An antibody Fv against an HPr family phosphocarrier protein

The binder covers a surface of helices and adjoining loops on an HPr family phosphocarrier protein from an Oscillospiraceae bacterium. This surface offers charged side chains, nonpolar patches and exposed backbone. Every structure and outcome described here is a model's prediction, not an experimental result.

Target: MTIRFASVNDIKEFVSIATVQPFSIRVDDGEHCVNATSFMEMCTLDFRKPLAVDAGSAENEAQLALAAQNYIAS

Starting binder: VH: EVQLQESGPSLVKPSQTLSLTCSVTGDSVTSNLRNWIRKFPGNKLEYMGYISPRGRTAYNPSLESRISITRDTSKNQYYLQLNSVTTEDTATYFCARLDIFLKSFYWGQGTTLTVSS VL: QAVVTQESALTTSPGETVTLTCRSSTGAITTDITVNWVQEKPDHLFTGLIGGISNRVPGVPARFSGSLIGDKAALTITGAQTEDEAIYFCALSSGGSFVFGGGTKLTVL

Here is the predicted structure of the unmutated complex.
């Protein structure tokens, strides 16, 4: 799925939500692919772009999408 | 120095609403996940739910119909409401912060609440 | 929902190394799961020890360490002290929530 952030506070929110999930979540800006549970790594991404999210399965992606609805692009 | 302090009544009657306050000092209530956790007699812990930095909530499915977590950022407080309580809701209630860097819980002192006729 | 299992009780002696374990009914505990270790002392004194899998909370003695051992999360106390006598809980992230284990009562004789 694809996400967008408007601010660093949105990143803090997403990292917090990712931390309480029991599966791997990776976020990719086209140059870097980072762990969604690491606030420091997430801050290295280019937030002017839509970001690709890989949660490992369609079931995990649906669960994450429900928790992170406000950030999903499209 | 960060401190979390629970407050509220120590006794509630069955069918009433349990209401607790967590007062946060040394930190902003919006800086991390803010959680409620309870400990039953007999050493069983139950995670109840959170309110996020942006105000989103998520609840333990077993409580979802009865629980509400809210906050007041101007008072730097967050709150627990649990509706329609029974004697099985007798527990020690804790507020807790989940740190975004260490991924650890920072616990309040706890407040014991008894549900009795 | 996941069931989190811990040893009910362990006994050790001052200076000994003891390892507490935490197992999930849903499968192996991996680096994708947020693990917490928490110490309870009398009068509901709860202290976070470890966050993530191995991140020691500042102020927690260096003798406490967290790890993965096989399919389980582990808390190791290297050189146990008499003040380490407590109940130790683990918690695992689970679908936007946490599930706590039943706790391990550690006795130091």
């Amino acid at each position: 799925m694809t996400i967008r952030f408007a601010s660093v506070n949105d990143i803090k929110e997403f990292v917090s939500i990712a931390t309480v999930q029991p599966f791997s979540i990776r976020v990719d800006d086209g140059e870097h692919c980072v762990n969604a549970t690491s606030f420091m790594e997430m801050c290295t991404l280019d937030f002017r772009k839509p970001l690709a999210v890989d949660a490992g399965s369609a079931e995990n992606e649906a669960q994450l999408a429900l928790a992170a609805q406000n950030y999903i692009a499209s | 120095e960060v401190q979390l302090q629970e407050s509220g009544p120590s006794l509630v009657k069955p069918s009433q609403t349990l209401s607790l306050t967590c007062s946060v000092t040394g930190d902003s209530v919006t800086s991390n996940l803010r959680n409620w956790i309870r400990k039953f007699p007999g050493n069983k812990l139950e995670y109840m739910g959170y309110i996020s930095p942006r105000g989103r909530t998520a609840y333990n499915p077993s409580l979802e119909s009865r629980i509400s977590i809210t906050r007041d950022t101007s008072k730097n407080q967050y709150y627990l409401q649990l509706n329609s309580v029974t004697t099985e809701d007798t527990a020690t209630y804790f507020c807790a912060r989940l740190d975004i860097f260490l991924k650890s819980f920072y616990w309040g002192q706890g407040t014991t609440l008894t549900v009795s006729s | 929902q996941a069931v989190v299992t811990q040893e009910s009780a362990l006994t050790t002696s001052p200076g000994e190394t003891v390892t507490l374990t935490c197992r999930s009914s849903t499968g192996a505990i991996t680096t994708d799961i947020t693990v917490n270790w928490v110490q309870e002392k009398p009068d509901h004194l709860f202290t976070g020890l470890i966050g993530g899998i191995s991140n020691r909370v500042p102020g927690v003695p260096a003798r406490f360490s967290g790890s993965l051992i096989g399919d389980k999360a582990a808390l190791t106390i290297t050189g146990a002290q008499t003040e380490d006598e407590a109940i130790y809980f683990c918690a695992l992230s689970s679908g936007g929530s946490f599930v706590f284990g039943g706790g391990t009562k550690l006795t130091v004789l």

Binder residues carry the prefix H: (heavy chain) or L: (light chain), and target residues carry none. Numbering is sequential along each chain and follows no antibody scheme. The baseline is the best design so far, initially the starting binder.

1. The replacement L:G95I changes a CDR-L3 glycine that only grazes Val20, Gln21, Pro22 and Gln63. The result is a gain in predicted affinity, and this design becomes the baseline. The isoleucine rests against Pro22 and Gln63, probably covering surface that glycine leaves exposed.

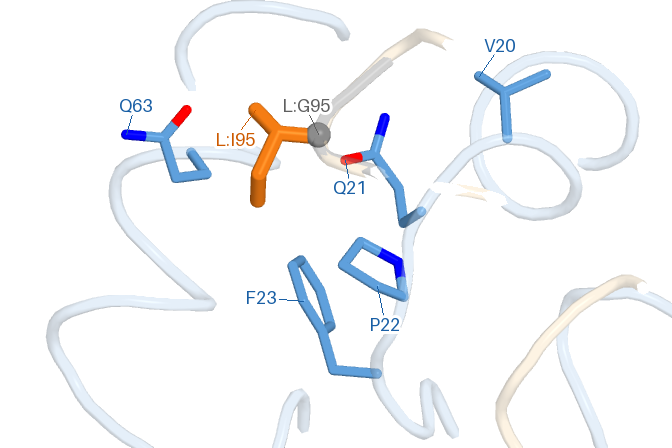
L:G95I beside Val20, Gln21, Pro22, Phe23 and Gln63, with the old residue gray, the new side chain orange and target residues blue. The close-ups each come from a single predicted structure, whose polar contacts are dashed; only those that persist from model to model count as bonds in the text.

2. H:S52A removes a CDR-H2 hydroxyl that hydrogen-bonds to Glu13. Carrying it, the binder is predicted to bind less well than the baseline, which stands. H:Ala52 and H:Pro53 now lie against Glu13, but nonpolar contact seems a poor substitute for a hydrogen bond to a carboxylate.

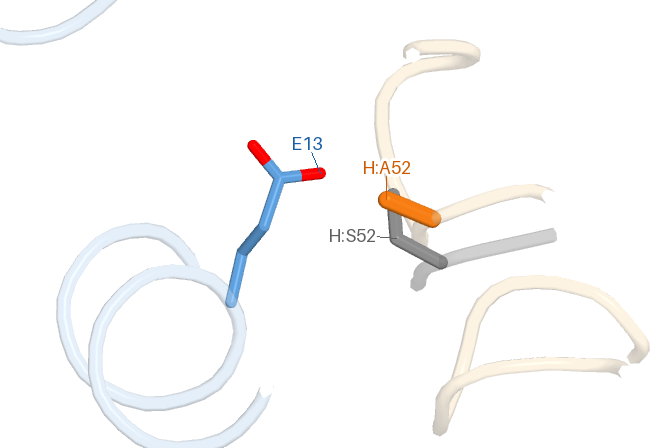
H:S52A beside Glu13.

3. L:G96L and L:F98Y alter a glycine whose backbone hydrogen-bonds to Val20 and Gln21, and a ring that rests on Val20. As a result, predicted affinity decreases sharply, and neither is kept. L:Leu96 retains the Val20 bond and touches Gln21 and Ala67, while L:Tyr98 still meets Val20. The Gln21 bond and the contact of L:Ile33 with Pro22 disappear, suggesting that added bulk disturbs the light chain's seating.

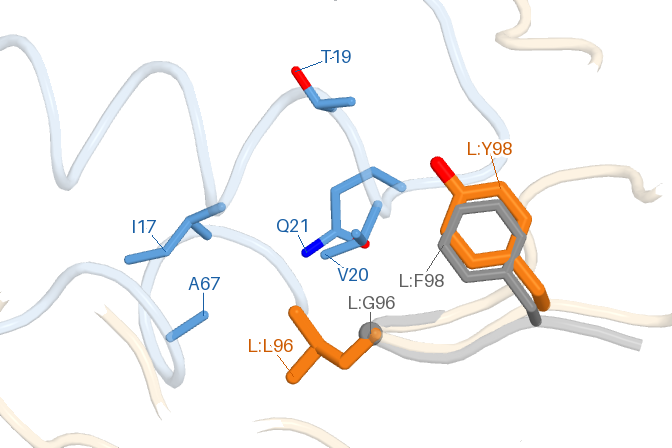
L:G96L and L:F98Y near Val20, Gln21 and Ala67.

4. H:I100E replaces a CDR-H3 isoleucine nestled against Lys12, Val15 and Phe39, and L:G96T replaces the glycine bonded to Val20 and Gln21. The design is predicted to be strongly affinity-lowering and is dropped. No reliable pose emerges. A charge in a largely nonpolar site and a branched residue in place of glycine are both plausible causes.

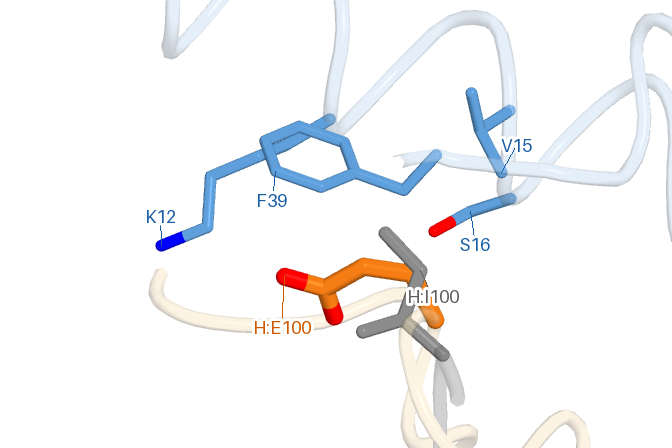
H:I100E with Lys12, Val15, Ser16 and Phe39.

5. H:R54L, L:S93T and L:G96D come together. The arginine forms a salt bridge with Asp10 and contacts Glu13, while the serine and glycine engage Val20 and Gln21. Under these replacements, interaction with the target is expected to be heavily disfavoured, and the baseline stays. The binder sits differently: H:Leu54 meets Val15, L:Thr93 has no steady partner and L:Asp96 brushes Met40. Losing the original hydrogen bonds probably matters, though no single replacement can be blamed.

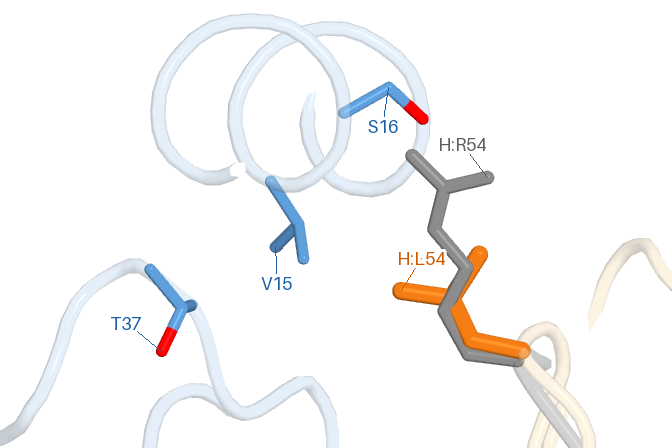
H:R54L near Val15, Ser16 and Thr37, with the old binder laid onto the new pose.

6. H:I100L and H:K103E change the isoleucine against Lys12, Val15 and Phe39, and a lysine that hydrogen-bonds to Thr19 and the Thr37 backbone. The pair gives a large loss in predicted affinity and is discarded. With no dependable pose, contacts cannot explain the loss, although charge reversal is chemically the more drastic change.

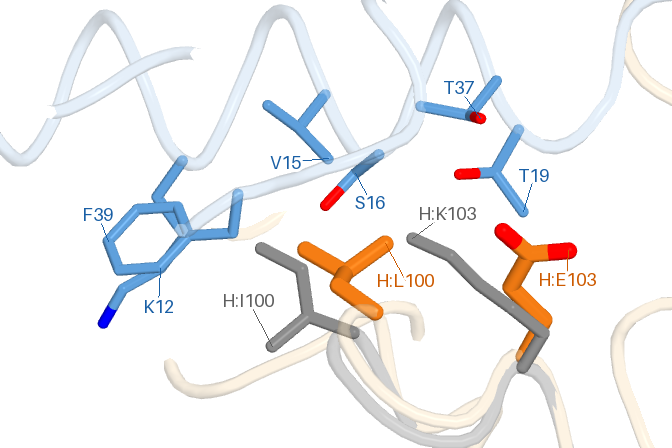
H:I100L and H:K103E laid onto the earlier design's pose, near Lys12, Val15, Thr19, Thr37 and Phe39.

7. H:R54S and L:D32S replace the arginine that engages Asp10 and Glu13, and a CDR-L1 aspartate lying on Phe23 and Ser24. Carrying both, the binder improves in predicted binding and becomes the baseline. H:Ser54 gives up the salt bridge but keeps its backbone bond to Glu13 and adds a side-chain bond there. L:Ser32 preserves the aspartate's contacts. The extra Glu13 bond may help, as may shedding a charge beside Phe23.

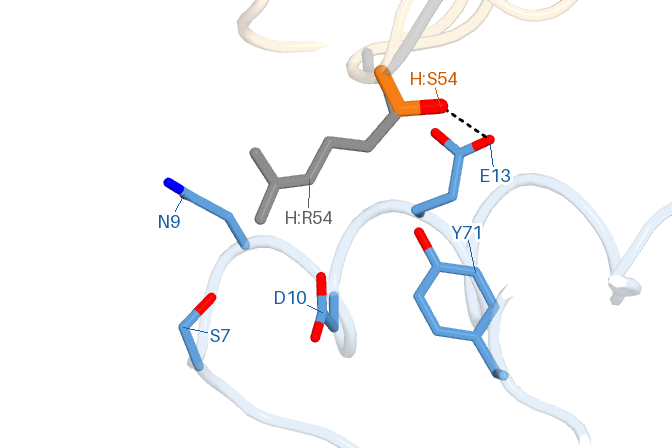
H:R54S near Asn9, Asp10, Glu13 and Tyr71.

8. H:S52T and L:S94D alter one serine bonded to Glu13 and another that skims Val20, Gln21 and Pro22. Predicted affinity holds about level, and the baseline is retained. H:Thr52 keeps the hydrogen bond and leans on Glu13, as H:Ser54 loses its own packing there. L:Asp94 remains peripheral. Together with the alanine result, this suggests that the hydroxyl is what counts at H:52.

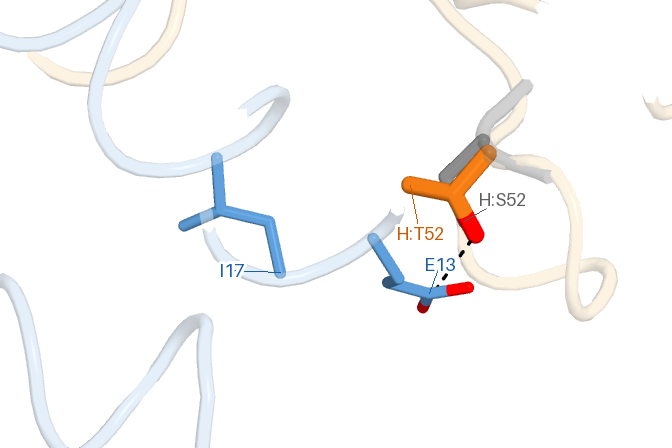
H:S52T beside Glu13 and Ile17.

9. L:G96D and L:F98Y replace the glycine that bonds to the Val20 backbone and the ring that rests on the same valine. The prediction classes this design as strongly affinity-lowering, and it is set aside. No trustworthy pose shows why. Both replacements have appeared in other poorly faring combinations, so either could be responsible.

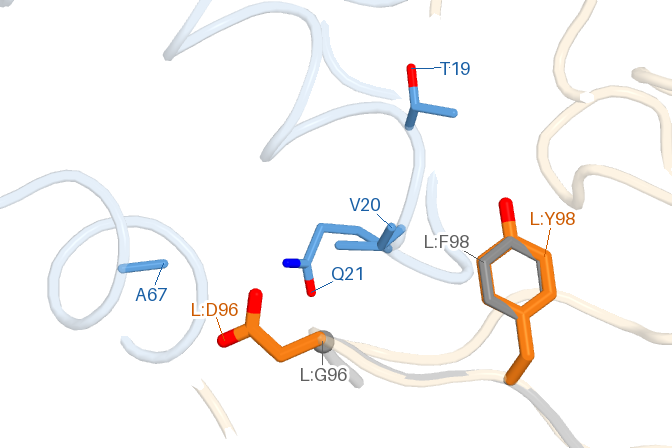
L:G96D and L:F98Y laid onto the earlier design's pose, near Thr19, Val20, Gln21 and Ala67.

10. H:L33I, L:S93I and L:S97V change a leucine on Ser16, a serine that touches Val20 and bonds to the Gln21 backbone, and a serine that scarcely reaches Val20. With all three, modelled binding is greatly disfavoured, and the baseline stands. The pose is uncertain. Isoleucine cannot supply the hydroxyl of L:Ser93, and three β-branched side chains may also strain the local structure.

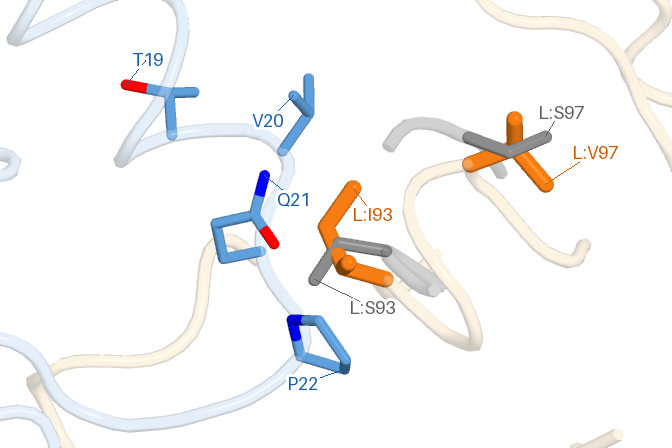
L:S93I and L:S97V with Thr19, Val20, Gln21 and Pro22.

11. H:P53Q, H:F105L and L:S94D replace a proline that grazes Glu13 and Ser16, a phenylalanine without steady target contact, and the serine skimming Val20 to Pro22. They yield a predicted affinity gain, and all enter the baseline. H:Gln53 lies along Glu13 and hydrogen-bonds to Ser16 and the Lys12 backbone, whereas H:Leu105 and L:Asp94 make little or no contact. Packing shifts elsewhere, with H:Leu98 reaching Thr19 and H:Ile100 leaving Val15. The glutamine's bonds are a plausible explanation, but it is never tested alone.

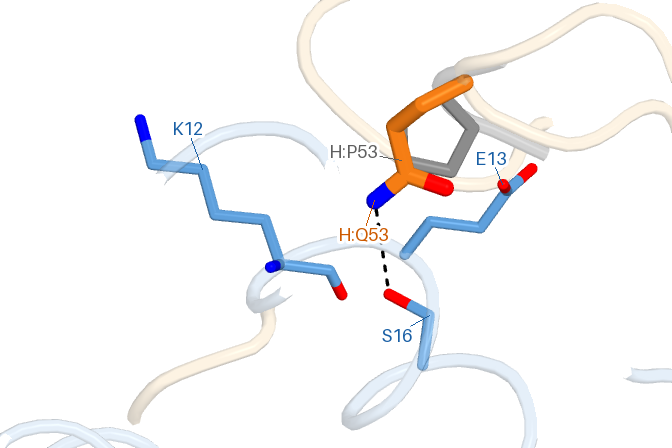
H:P53Q with Lys12, Glu13 and Ser16.

12. L:S32R and L:G96R replace the serine on Phe23 and Ser24 and the glycine bonded to Val20 and Gln21. Carrying them, the binder is severely impaired in predicted binding, and neither is kept. L:Arg32 touches the same residues as before. L:Arg96 keeps the Val20 bond, trades the Gln21 bond for bonds to Gln63, and meets Ala67. These contacts do not explain so large a loss, which may reflect loop strain or the cost of burying charge.

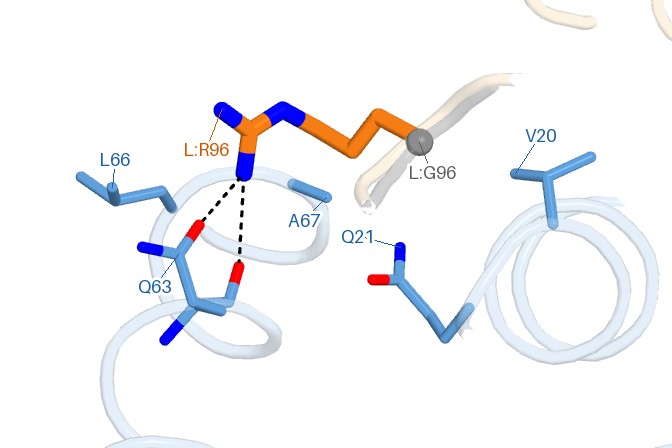
L:G96R among Val20, Gln21, Gln63, Leu66 and Ala67.

13. H:F101M replaces a CDR-H3 ring that rests against Phe39. Computed affinity roughly holds, and the baseline keeps its phenylalanine. The methionine reaches both Phe39 and Met40, suggesting that a flexible nonpolar side chain serves this patch about as well as an aromatic one.

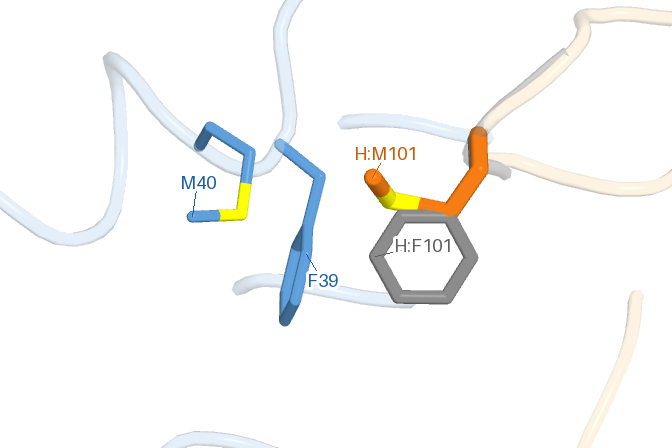
H:F101M beside Phe39 and Met40.

14. L:T34L replaces a CDR-L1 threonine that sits against Thr19 and hydrogen-bonds to its backbone. The replacement is modelled as strongly affinity-lowering and is rejected. Leucine still touches Thr19 but cannot form the bond, and L:Ser93 and L:Gly96 lose their bonds to Gln21. The small polar threonine probably helps align the light chain with this stretch of the target.

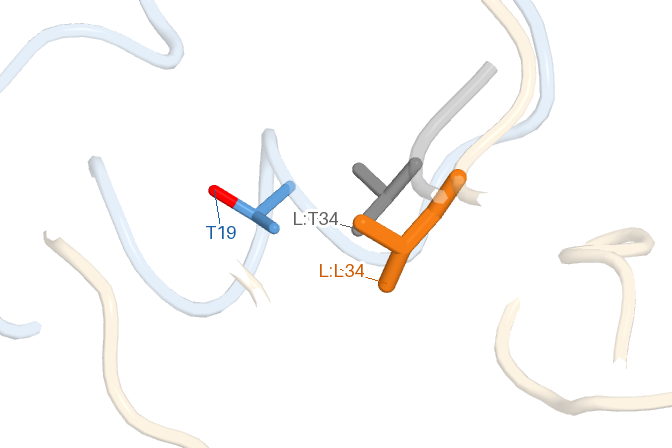
L:T34L beside Thr19.

15. H:K103H replaces the lysine that now lies against Thr19 and Thr37, bonding to both the backbone and side chain of Thr37. Under this replacement, binding is expected to be essentially unaffected, and the baseline remains. Histidine preserves the packing and the backbone bond, so the bond to the Thr37 side chain and a full positive charge both appear dispensable.

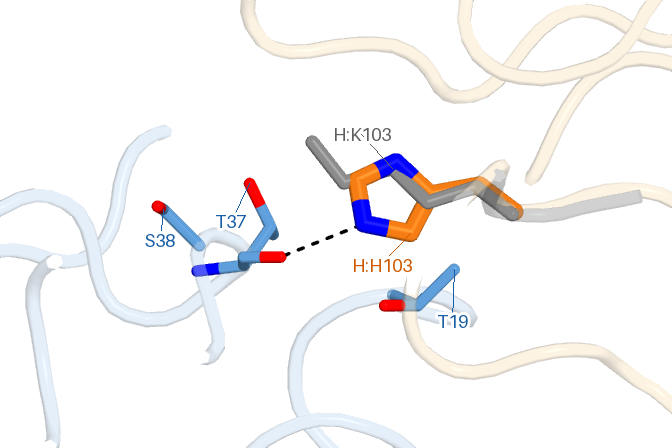
H:K103H with Thr19, Thr37 and Ser38.

The best design overall is design 11, which is predicted to bind far better than the starting binder. It carries H:P53Q, H:R54S, H:F105L, L:D32S, L:S94D and L:G95I.

Final binder: VH: EVQLQESGPSLVKPSQTLSLTCSVTGDSVTSNLRNWIRKFPGNKLEYMGYISQSGRTAYNPSLESRISITRDTSKNQYYLQLNSVTTEDTATYFCARLDIFLKSLYWGQGTTLTVSS VL: QAVVTQESALTTSPGETVTLTCRSSTGAITTSITVNWVQEKPDHLFTGLIGGISNRVPGVPARFSGSLIGDKAALTITGAQTEDEAIYFCALSDIGSFVFGGGTKLTVL

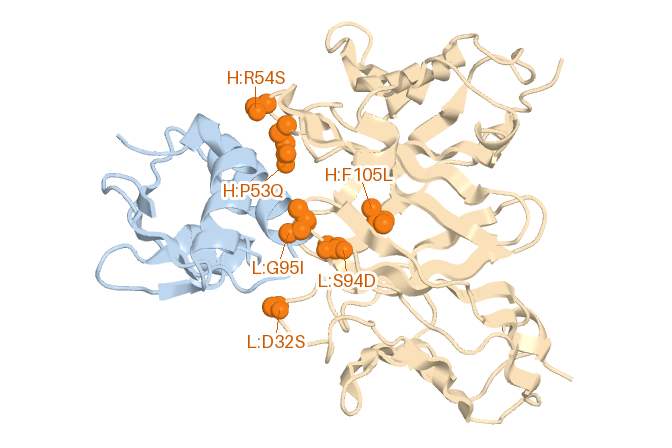
The whole final complex, with the target pale blue, the binder pale orange and side chains that differ from the start as orange spheres.

The predictions favour a binder whose light chain follows the target closely from Thr19 to Pro22. L:Thr34 supplies a hydrogen bond that leucine cannot replace, and isoleucine at L:95 adds useful packing against Pro22 and Gln63. L:Ser93, L:Gly96 and L:Phe98 are best preserved. Every design that replaces L:Gly96 fares far worse, although each also carries another change.

In the heavy chain, the predictions favour neutral hydrogen-bond donors around Glu13: a hydroxyl at H:52 and, on the evidence of combined replacements, glutamine at H:53 and serine at H:54. The Asp10 salt bridge appears unnecessary. The Phe39 patch suits isoleucine at H:100 and phenylalanine or methionine at H:101, while Thr37 accepts lysine or histidine at H:103. Acidic residues at H:100 and H:103, tested only in combinations, are best avoided, as is trading a hydrogen-bonded hydroxyl for nonpolar contact.